The starting design is a 113-residue nanobody (VHH) set against a bacterial antibiotic biosynthesis monooxygenase.

Target: MLGREEEGILMFVVVAKIKAKAGKGDELAEVFKRLVDYVTENEADTLTYICSRSSKNPDEFVFFERYVNEKAFQDHTSSQQFIEMAAAMQGMVEGPVEMDTYQEIAGKF

Starting binder: QVQLQESGGGLVQAGGSLRLSCAASGNIRKLLNLGWYRQAPGKEREFVAAISIYLTTLYADSVKGRFTISRDNAKNTVYLQMNSLKPEDTAVYYCASVYHNYWGQGTQVTVSS

Predicted starting complex, target first:
């Protein structure tokens, strides 16, 4: 059985770490699930968008994100849905989001 | 790190205008999307307007046609021109880089009837 060859080669990667304010972790997780649902349905150029919750600290979350390019990442952060959800999260998030960007060099998909 | 400093708030009569400024400094990668948010006493903070470094704009429905957001990338400064002000626009206005959770201290806008 011959599958289709993957067309994407090297993607733009974002890792973002977010800490909930004490007692807000479950509420924040629900907002993040809605954000993931929106991205899944609407952002064709966001190839991977995974929110994970720390197994050791339930107030800590990490997003692993893969985009076709940096422009797609900028479009994601500029969308009205993201902007409105970010405002809704304001009272739930402790401190700055810790974000780093990477150029993908290899992976199993 | 990012610093955001609002200015331009004040008291104005209904129907009047104000122009808010937000001076931003720090890591440019954290200043790509900036916006204005407001909070009236006893209410949740709400989105007002946002602008990207590419000058793409978004507005809340309640302010469309009355407020204009603009940005001077050379100065890292974002502006909110508020026209046709109403008493319900009374709030503390915050400048923010919301993706990164950076917020200014806020500036008070009071619209008297």

All structures and binding effects here are computed, not measured. Numbering runs sequentially along each chain and follows no antibody scheme.

The binder lies across a helical stretch of the target. Asn33 in CDR1 hydrogen-bonds to target Thr77 and Ser78, while Tyr54 and Leu58 in CDR2 rest on target Gln74 and Gln80. Framework residues Tyr37, Phe47 and Trp103 cover target Ile83, Ala87 and Gln90. In CDR3, Tyr99 meets target Phe73, Thr77, Phe82 and Met99, and residues 100 to 102 follow the target loop from Val93 to Val97. This design is the first reference.

Should L32N be adopted, the target is predicted to be held far more tightly. Leu32 in CDR1 only grazes target Gln74, whereas Asn32 hydrogen-bonds to target Thr77 and Ser78, whose hydroxyls plausibly suit an amide. The pose shifts, binder Asn33 gives up its original bonds to that pair, and Arg29 reaches target Thr101. This mutant becomes the reference.

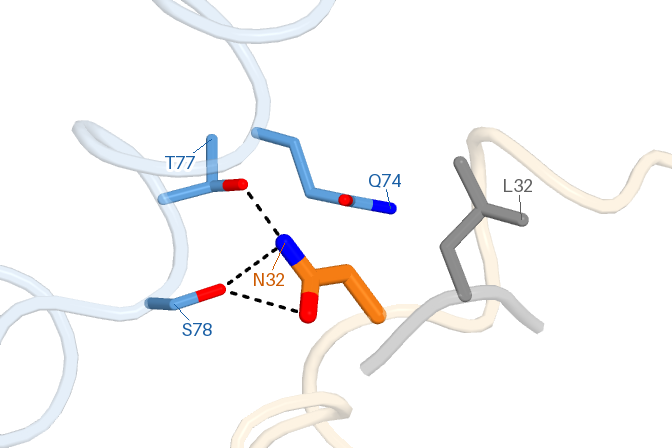
L32N beside target Gln74, Thr77 and Ser78, with the old side chain gray, the new one orange and target residues blue. Each close-up shows one of several predicted models, with close polar atoms joined by dashes; the description keeps to bonds found in a majority of the models.

Under H100N, predicted affinity moves sharply downward. Both CDR3 residues make a backbone hydrogen bond with target Val97, but asparagine lacks the ring's contact with target Met99. The binder shifts, and its Arg29 loses a salt bridge to target Glu70 and its hold on target Thr101.

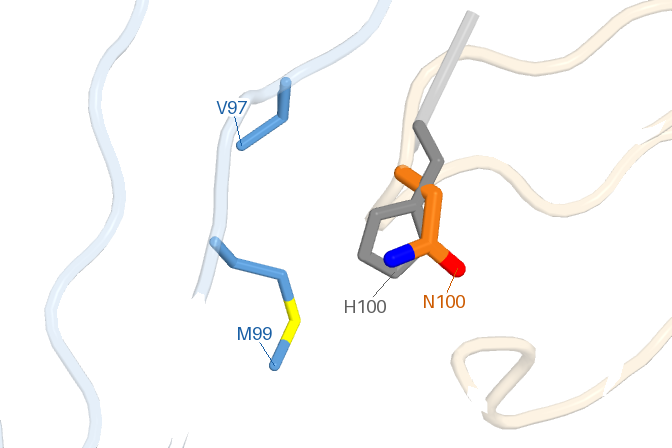
H100N with target Val97 and Met99.

Re: S52A with Y54L, the mutant is computed to bind far more loosely. In the reference CDR2, Ser52 touches target Ser78 and Ile83, and Tyr54 hydrogen-bonds to target Gln74 and Asp75. Both hydroxyls are removed, but the mutant has no reliable pose to show which substitution matters.

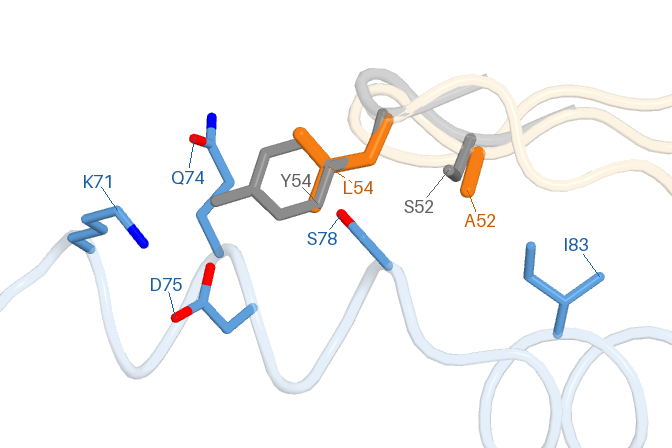
Y54L and S52A laid onto the reference pose, near target Gln74, Asp75, Ser78 and Ile83.

Once N33V, H100N and N101Q are made, the binder is expected to hold the target more tightly. Val33 trades a hydrogen bond to the target Thr77 backbone for nonpolar contact with target Phe82 and Ile83. Gln101 leaves target Gly95 for Val93 and Pro96, and Asn100 keeps the backbone pairing. Binder Tyr37 gains a bond to the target Ala87 backbone. Since H100N alone is unfavorable, the other two substitutions together appear to outweigh it. All three enter the reference.

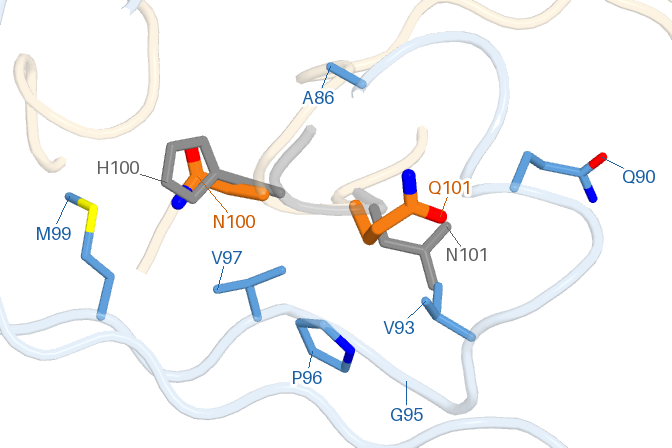
N101Q and H100N with target Val93, Gly95, Pro96, Val97 and Met99.

The predicted effect of Y54W with Y102N on binding is strongly negative. Trp54 hydrogen-bonds to target Thr77 instead of Asp75, and Asn102 exchanges the ring's contact with target Pro96 for a backbone bond to target Gln90. The pose moves, taking binder Arg29 off target Phe12 and Glu70. The new bonds seem a poor return for those losses.

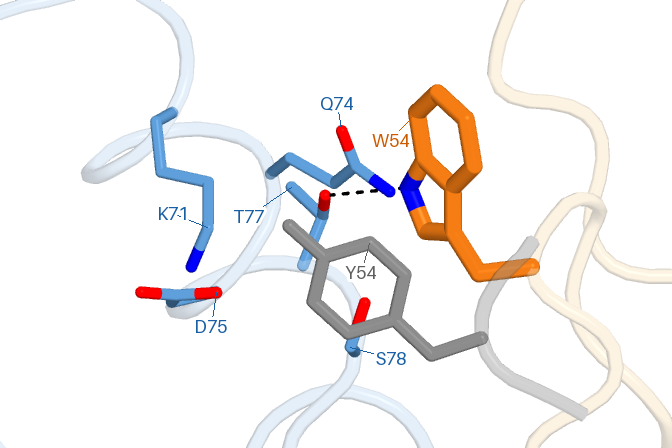
Y54W with target Gln74, Asp75, Thr77 and Ser78.

As a variant of the reference, the N32L, V33T and Q101R mutant is modelled as a far weaker binder. It cannot be placed with confidence, so any explanation is tentative. It removes the amide that bonds to target Thr77, puts a hydroxyl where valine meets target Phe82 and Ile83, and adds charge where glutamine meets target Val93 and Pro96.

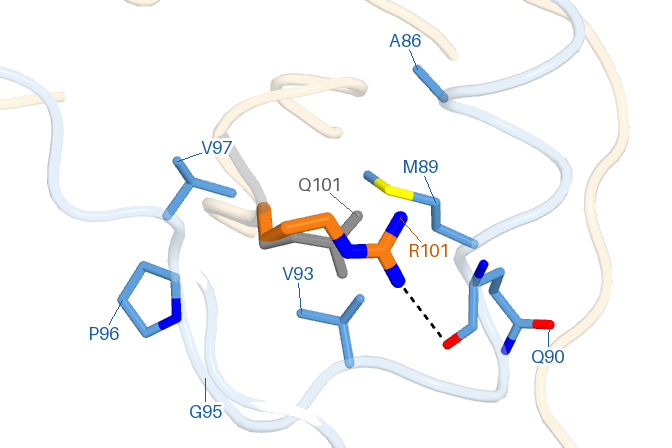
Q101R with target Met89, Gln90, Val93 and Pro96.

Should I53F, Q101E and Y102F be adopted, the target is expected to be held much more weakly. In the reference, Ile53 just brushes target Ser78, while Gln101 and Tyr102 lie against target Pro96. Extra bulk in CDR2 or a charge beside the nonpolar loop could be responsible, but no dependable pose emerges to decide it.

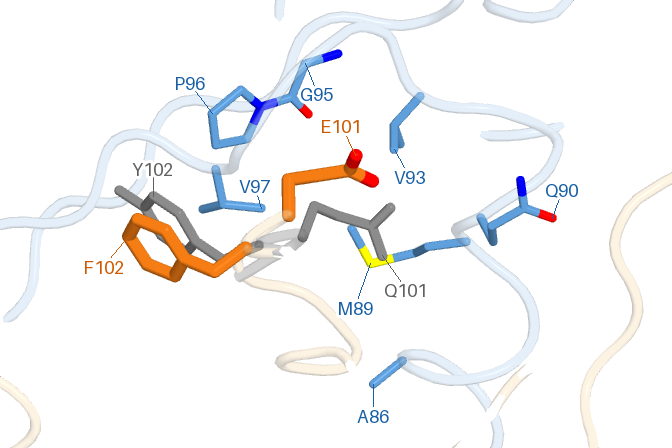
Q101E and Y102F laid onto the reference pose, near target Val93, Gly95 and Pro96.

Under N32D, Y99P and Y102R, computed affinity falls steeply. The reference Tyr99 nests among target Ile18, Phe82, Met85, Ala86, Met89 and Val97, and proline reaches only Met89 and Val97. Asp32 loses the bond to target Thr77, Arg102 leaves target Pro96, and the binder shifts. Each substitution gives something up, so none takes sole blame.

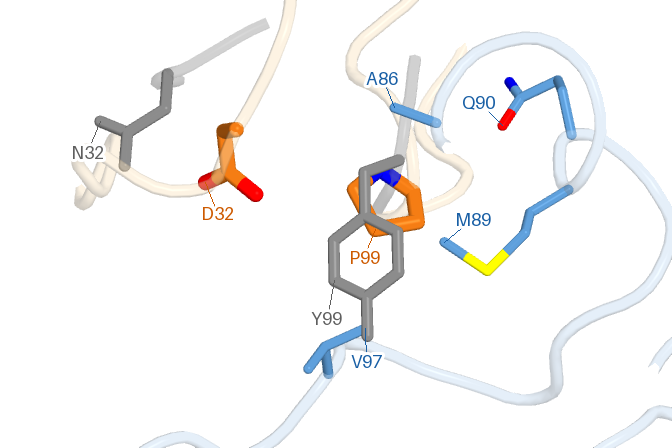
Y99P and N32D with target Ala86, Met89, Gln90 and Val97, the old binder laid onto the new pose.

Re: Y54V with V98L, the prediction is looser binding. Valine only skims target Asp75 and Ser78, losing tyrosine's hydrogen bond and its contact with target Gln74, probably for lack of reach. Leu98 extends from target Ala86 to Ala87, but neighboring binder Tyr99 comes off Ala86.

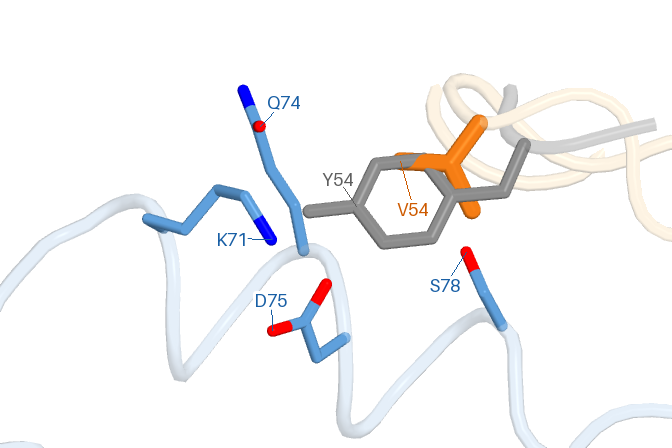
Y54V with target Lys71, Gln74, Asp75 and Ser78.

Once Y99G is made, the binder is predicted to hold the target far more loosely. Glycine offers only a backbone bond to target Gln90 and vacates the hydrophobic pocket around target Phe82 and Met85. The pose changes, and binder Arg29 loses its contacts too. This lone substitution suggests that the ring at 99 anchors the interface.

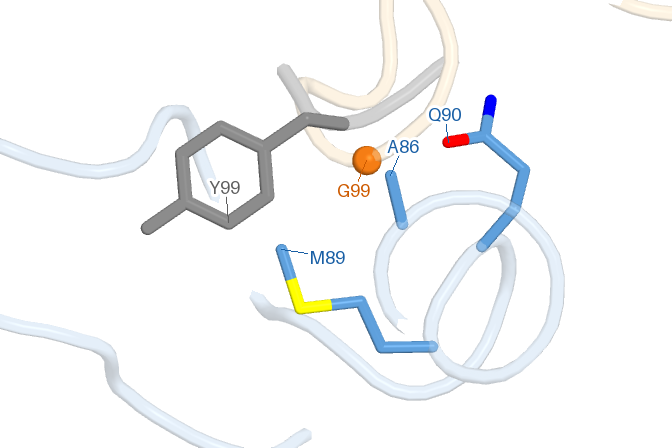
Y99G with target Ala86, Met89 and Gln90, the old binder laid onto the new pose.

The computed effect of L58I with Y102W is strongly negative. Leu58 lies on target Ile83 and Glu84, whereas Ile58 meets target Gln80 instead. Trp102 still covers target Pro96. Binder Tyr37 and Thr56 lose their bonds to the target backbone, so altered branching or a larger ring may disturb the fit along the helices.

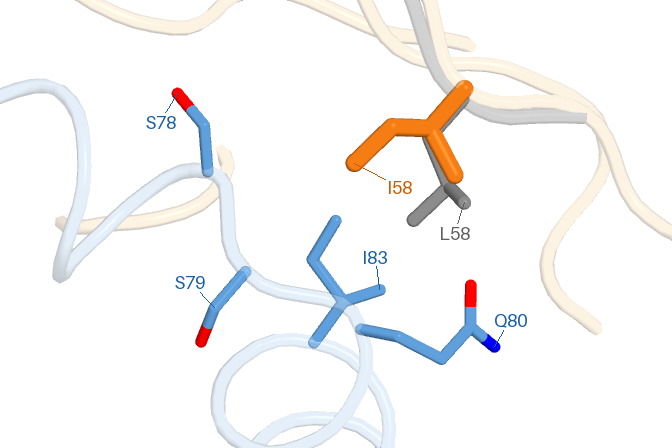
L58I with target Ser78, Gln80 and Ile83, the old binder laid onto the new pose.

As a variant of the reference, Q101H is predicted to be a much weaker binder. Histidine keeps target Val93 but swaps Pro96 for Met89 and Gln90, and binder Val33 loses target Phe82. Flexible glutamine may follow the loop better than a rigid ring, though these modest changes do not fully explain so large a drop.

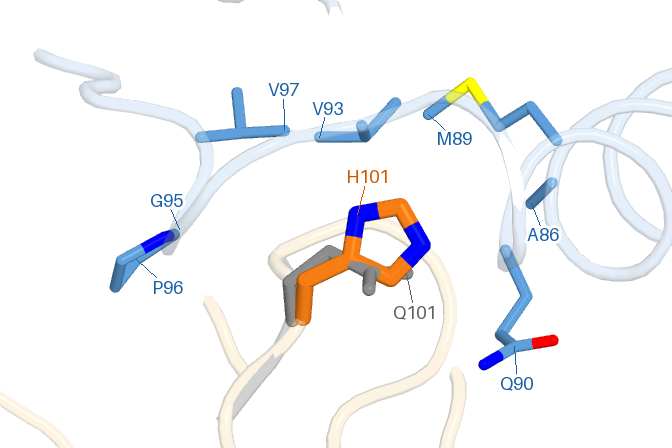
Q101H with target Met89, Gln90, Val93 and Pro96.

Should S52H, L58I and Y102N be adopted, the target is predicted to be held far more weakly. They replace the serine bonded to target Ser78, the leucine on target Ile83 and Glu84, and the ring on target Pro96. The mutant's placement is too uncertain to trace the loss to any contact.

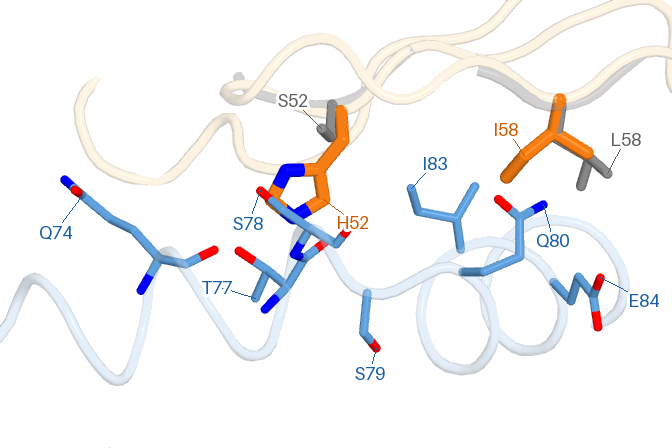
L58I and S52H laid onto the reference pose, near target Ser78, Gln80, Ile83 and Glu84.

Under R29Y and Y54L, predicted affinity moves upward. Tyr29 in CDR1 replaces the salt bridge to target Glu70 with a hydrogen bond and packing, stays against target Phe12 and Thr101, and adds Phe73. A ring with a polar tip plausibly suits this partly aromatic patch. Leu54 loses the bond to target Asp75 but still covers Gln74, Asp75 and Ser78. Both substitutions enter the reference, with credit shared. Leucine's acceptance here casts suspicion on S52A in the earlier pairing, although the background differs.

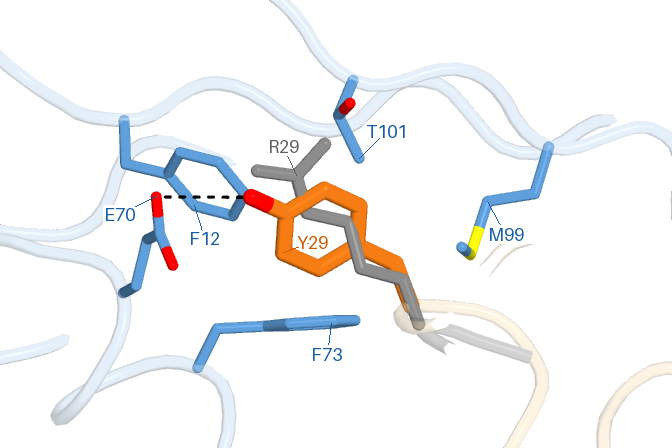
R29Y with target Phe12, Glu70, Phe73 and Thr101.

Re: S52R, the mutant is modelled as binding far more loosely. Arginine still touches target Ser78 but loses serine's hydrogen bond to it. The binder shifts, pulling Val33 from target Phe82 and Tyr37 from target Ala87 and Gln90. The site probably has little room for a long side chain.

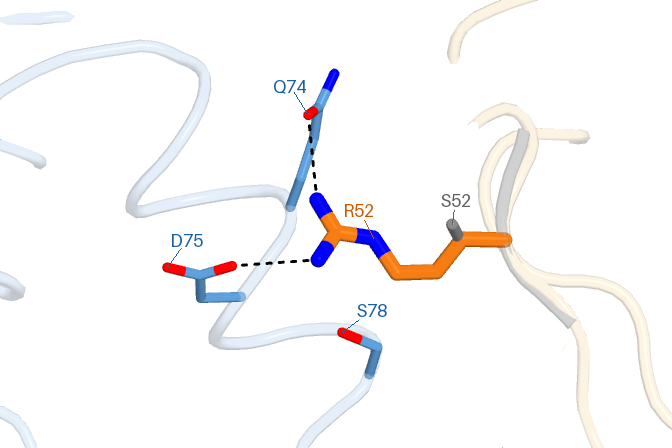
S52R with target Gln74, Asp75 and Ser78, the old binder laid onto the new pose.

Once Y29E and V98R are made, much looser binding is expected. No trustworthy pose is available, but in the reference geometry Glu29 would face the like charge of target Glu70, with no ring for target Phe12 and Phe73. Arg98 would bring bulk and charge to target Ala86.

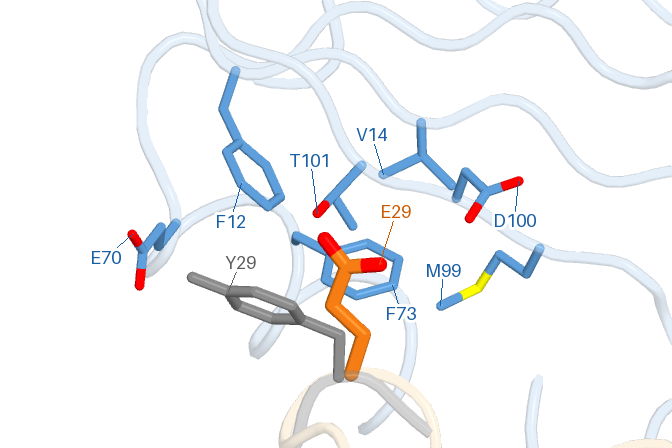
Y29E laid onto the reference pose, near target Phe12, Glu70, Phe73 and Thr101.

The predicted effect of N32D with S52D is strongly negative. Binder Asn32 and Ser52 hydrogen-bond to target Thr77 and Ser78, respectively. Carboxylates cannot donate such bonds and are costly to bury, a plausible reason that stays unconfirmed because the mutant finds no settled pose.

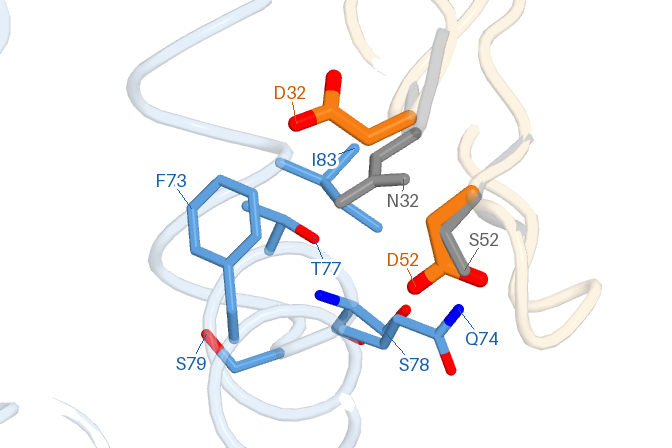
S52D and N32D laid onto the reference pose, near target Gln74, Thr77 and Ser78.

As a variant of the reference, the Y29L, N100R and Y102G mutant is computed to be a far weaker binder. Leu29 keeps target Phe12 and Phe73 but loses Thr101 and the bond to Glu70. Arg100 drops the backbone pairing with target Val97, and Gly102 leaves target Pro96. Binder Tyr99 also slips from target Ile18 and Ala86, suggesting a loosened CDR3.

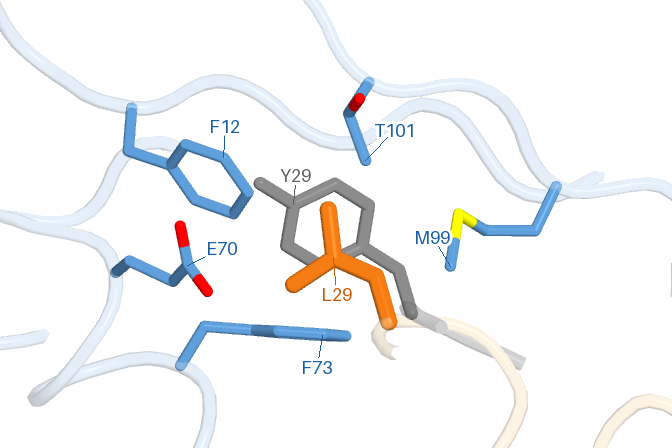
Y29L with target Phe12, Glu70, Phe73 and Thr101.

Should Y29R, L54Y and Y102V be adopted, the target is expected to be held much more weakly. In a shifted pose, Arg29 has no stable partner, Tyr54 meets target Thr77 in place of Asp75, and Val102 leaves target Pro96 to graze Gln90. The first two substitutions merely restore the previous reference, so the size of the drop suggests that losing the ring at 102 adds to the cost.

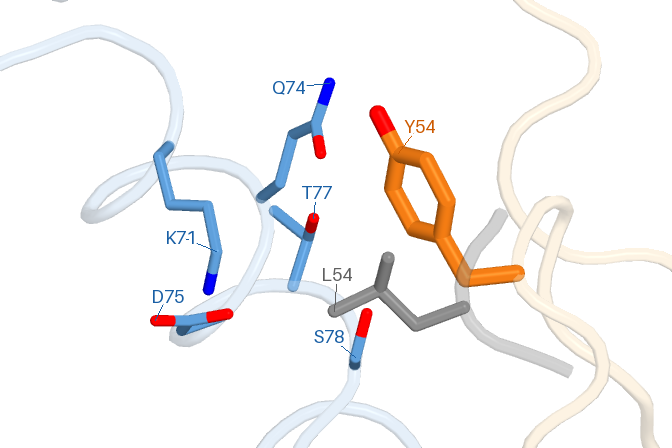
L54Y with target Gln74, Asp75, Thr77 and Ser78.

The best design overall is the reference reached with R29Y and Y54L. It carries R29Y, L32N, N33V, Y54L, H100N and N101Q, has a confidently modelled interface, and is predicted to bind far better than the start.

Final binder: QVQLQESGGGLVQAGGSLRLSCAASGNIYKLNVLGWYRQAPGKEREFVAAISILLTTLYADSVKGRFTISRDNAKNTVYLQMNSLKPEDTAVYYCASVYNQYWGQGTQVTVSS

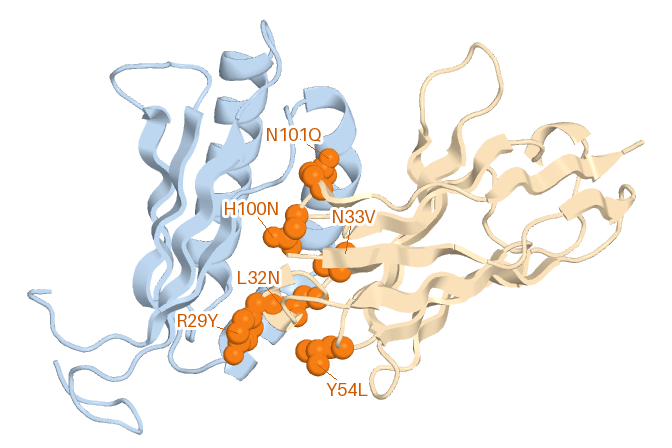
The final complex, with the target pale blue, the binder pale orange and side chains that differ from the start as orange spheres.

The predictions favor a binder that combines hydrophobic anchors with small, neutral hydrogen-bonding groups. In CDR3, that means Tyr99 in the pocket around target Phe82, Met85 and Met89, a backbone bond from position 100 to target Val97, and Gln101 and Tyr102 against target Pro96. In CDR1, they favor Asn32 at target Thr77, nonpolar Val33 on target Phe82 and Ile83, and Tyr29 spanning target Phe12, Glu70 and Phe73. In CDR2, they favor small Ser52 at target Ser78, leucine or tyrosine at 54 across target Gln74 and Asp75, and Leu58 on target Ile83. Framework aromatics complete the interface at target Ala87 and Gln90.

The evidence is most direct at binder positions 32, 52, 99, 100 and 101, each changed alone. The predictions disfavor arginine at 52, glycine at 99, histidine at 101, and Asn100 without its accompanying substitutions. Combined mutants argue less directly against acidic residues at 29, 32 or 52 and against giving up the ring at 102.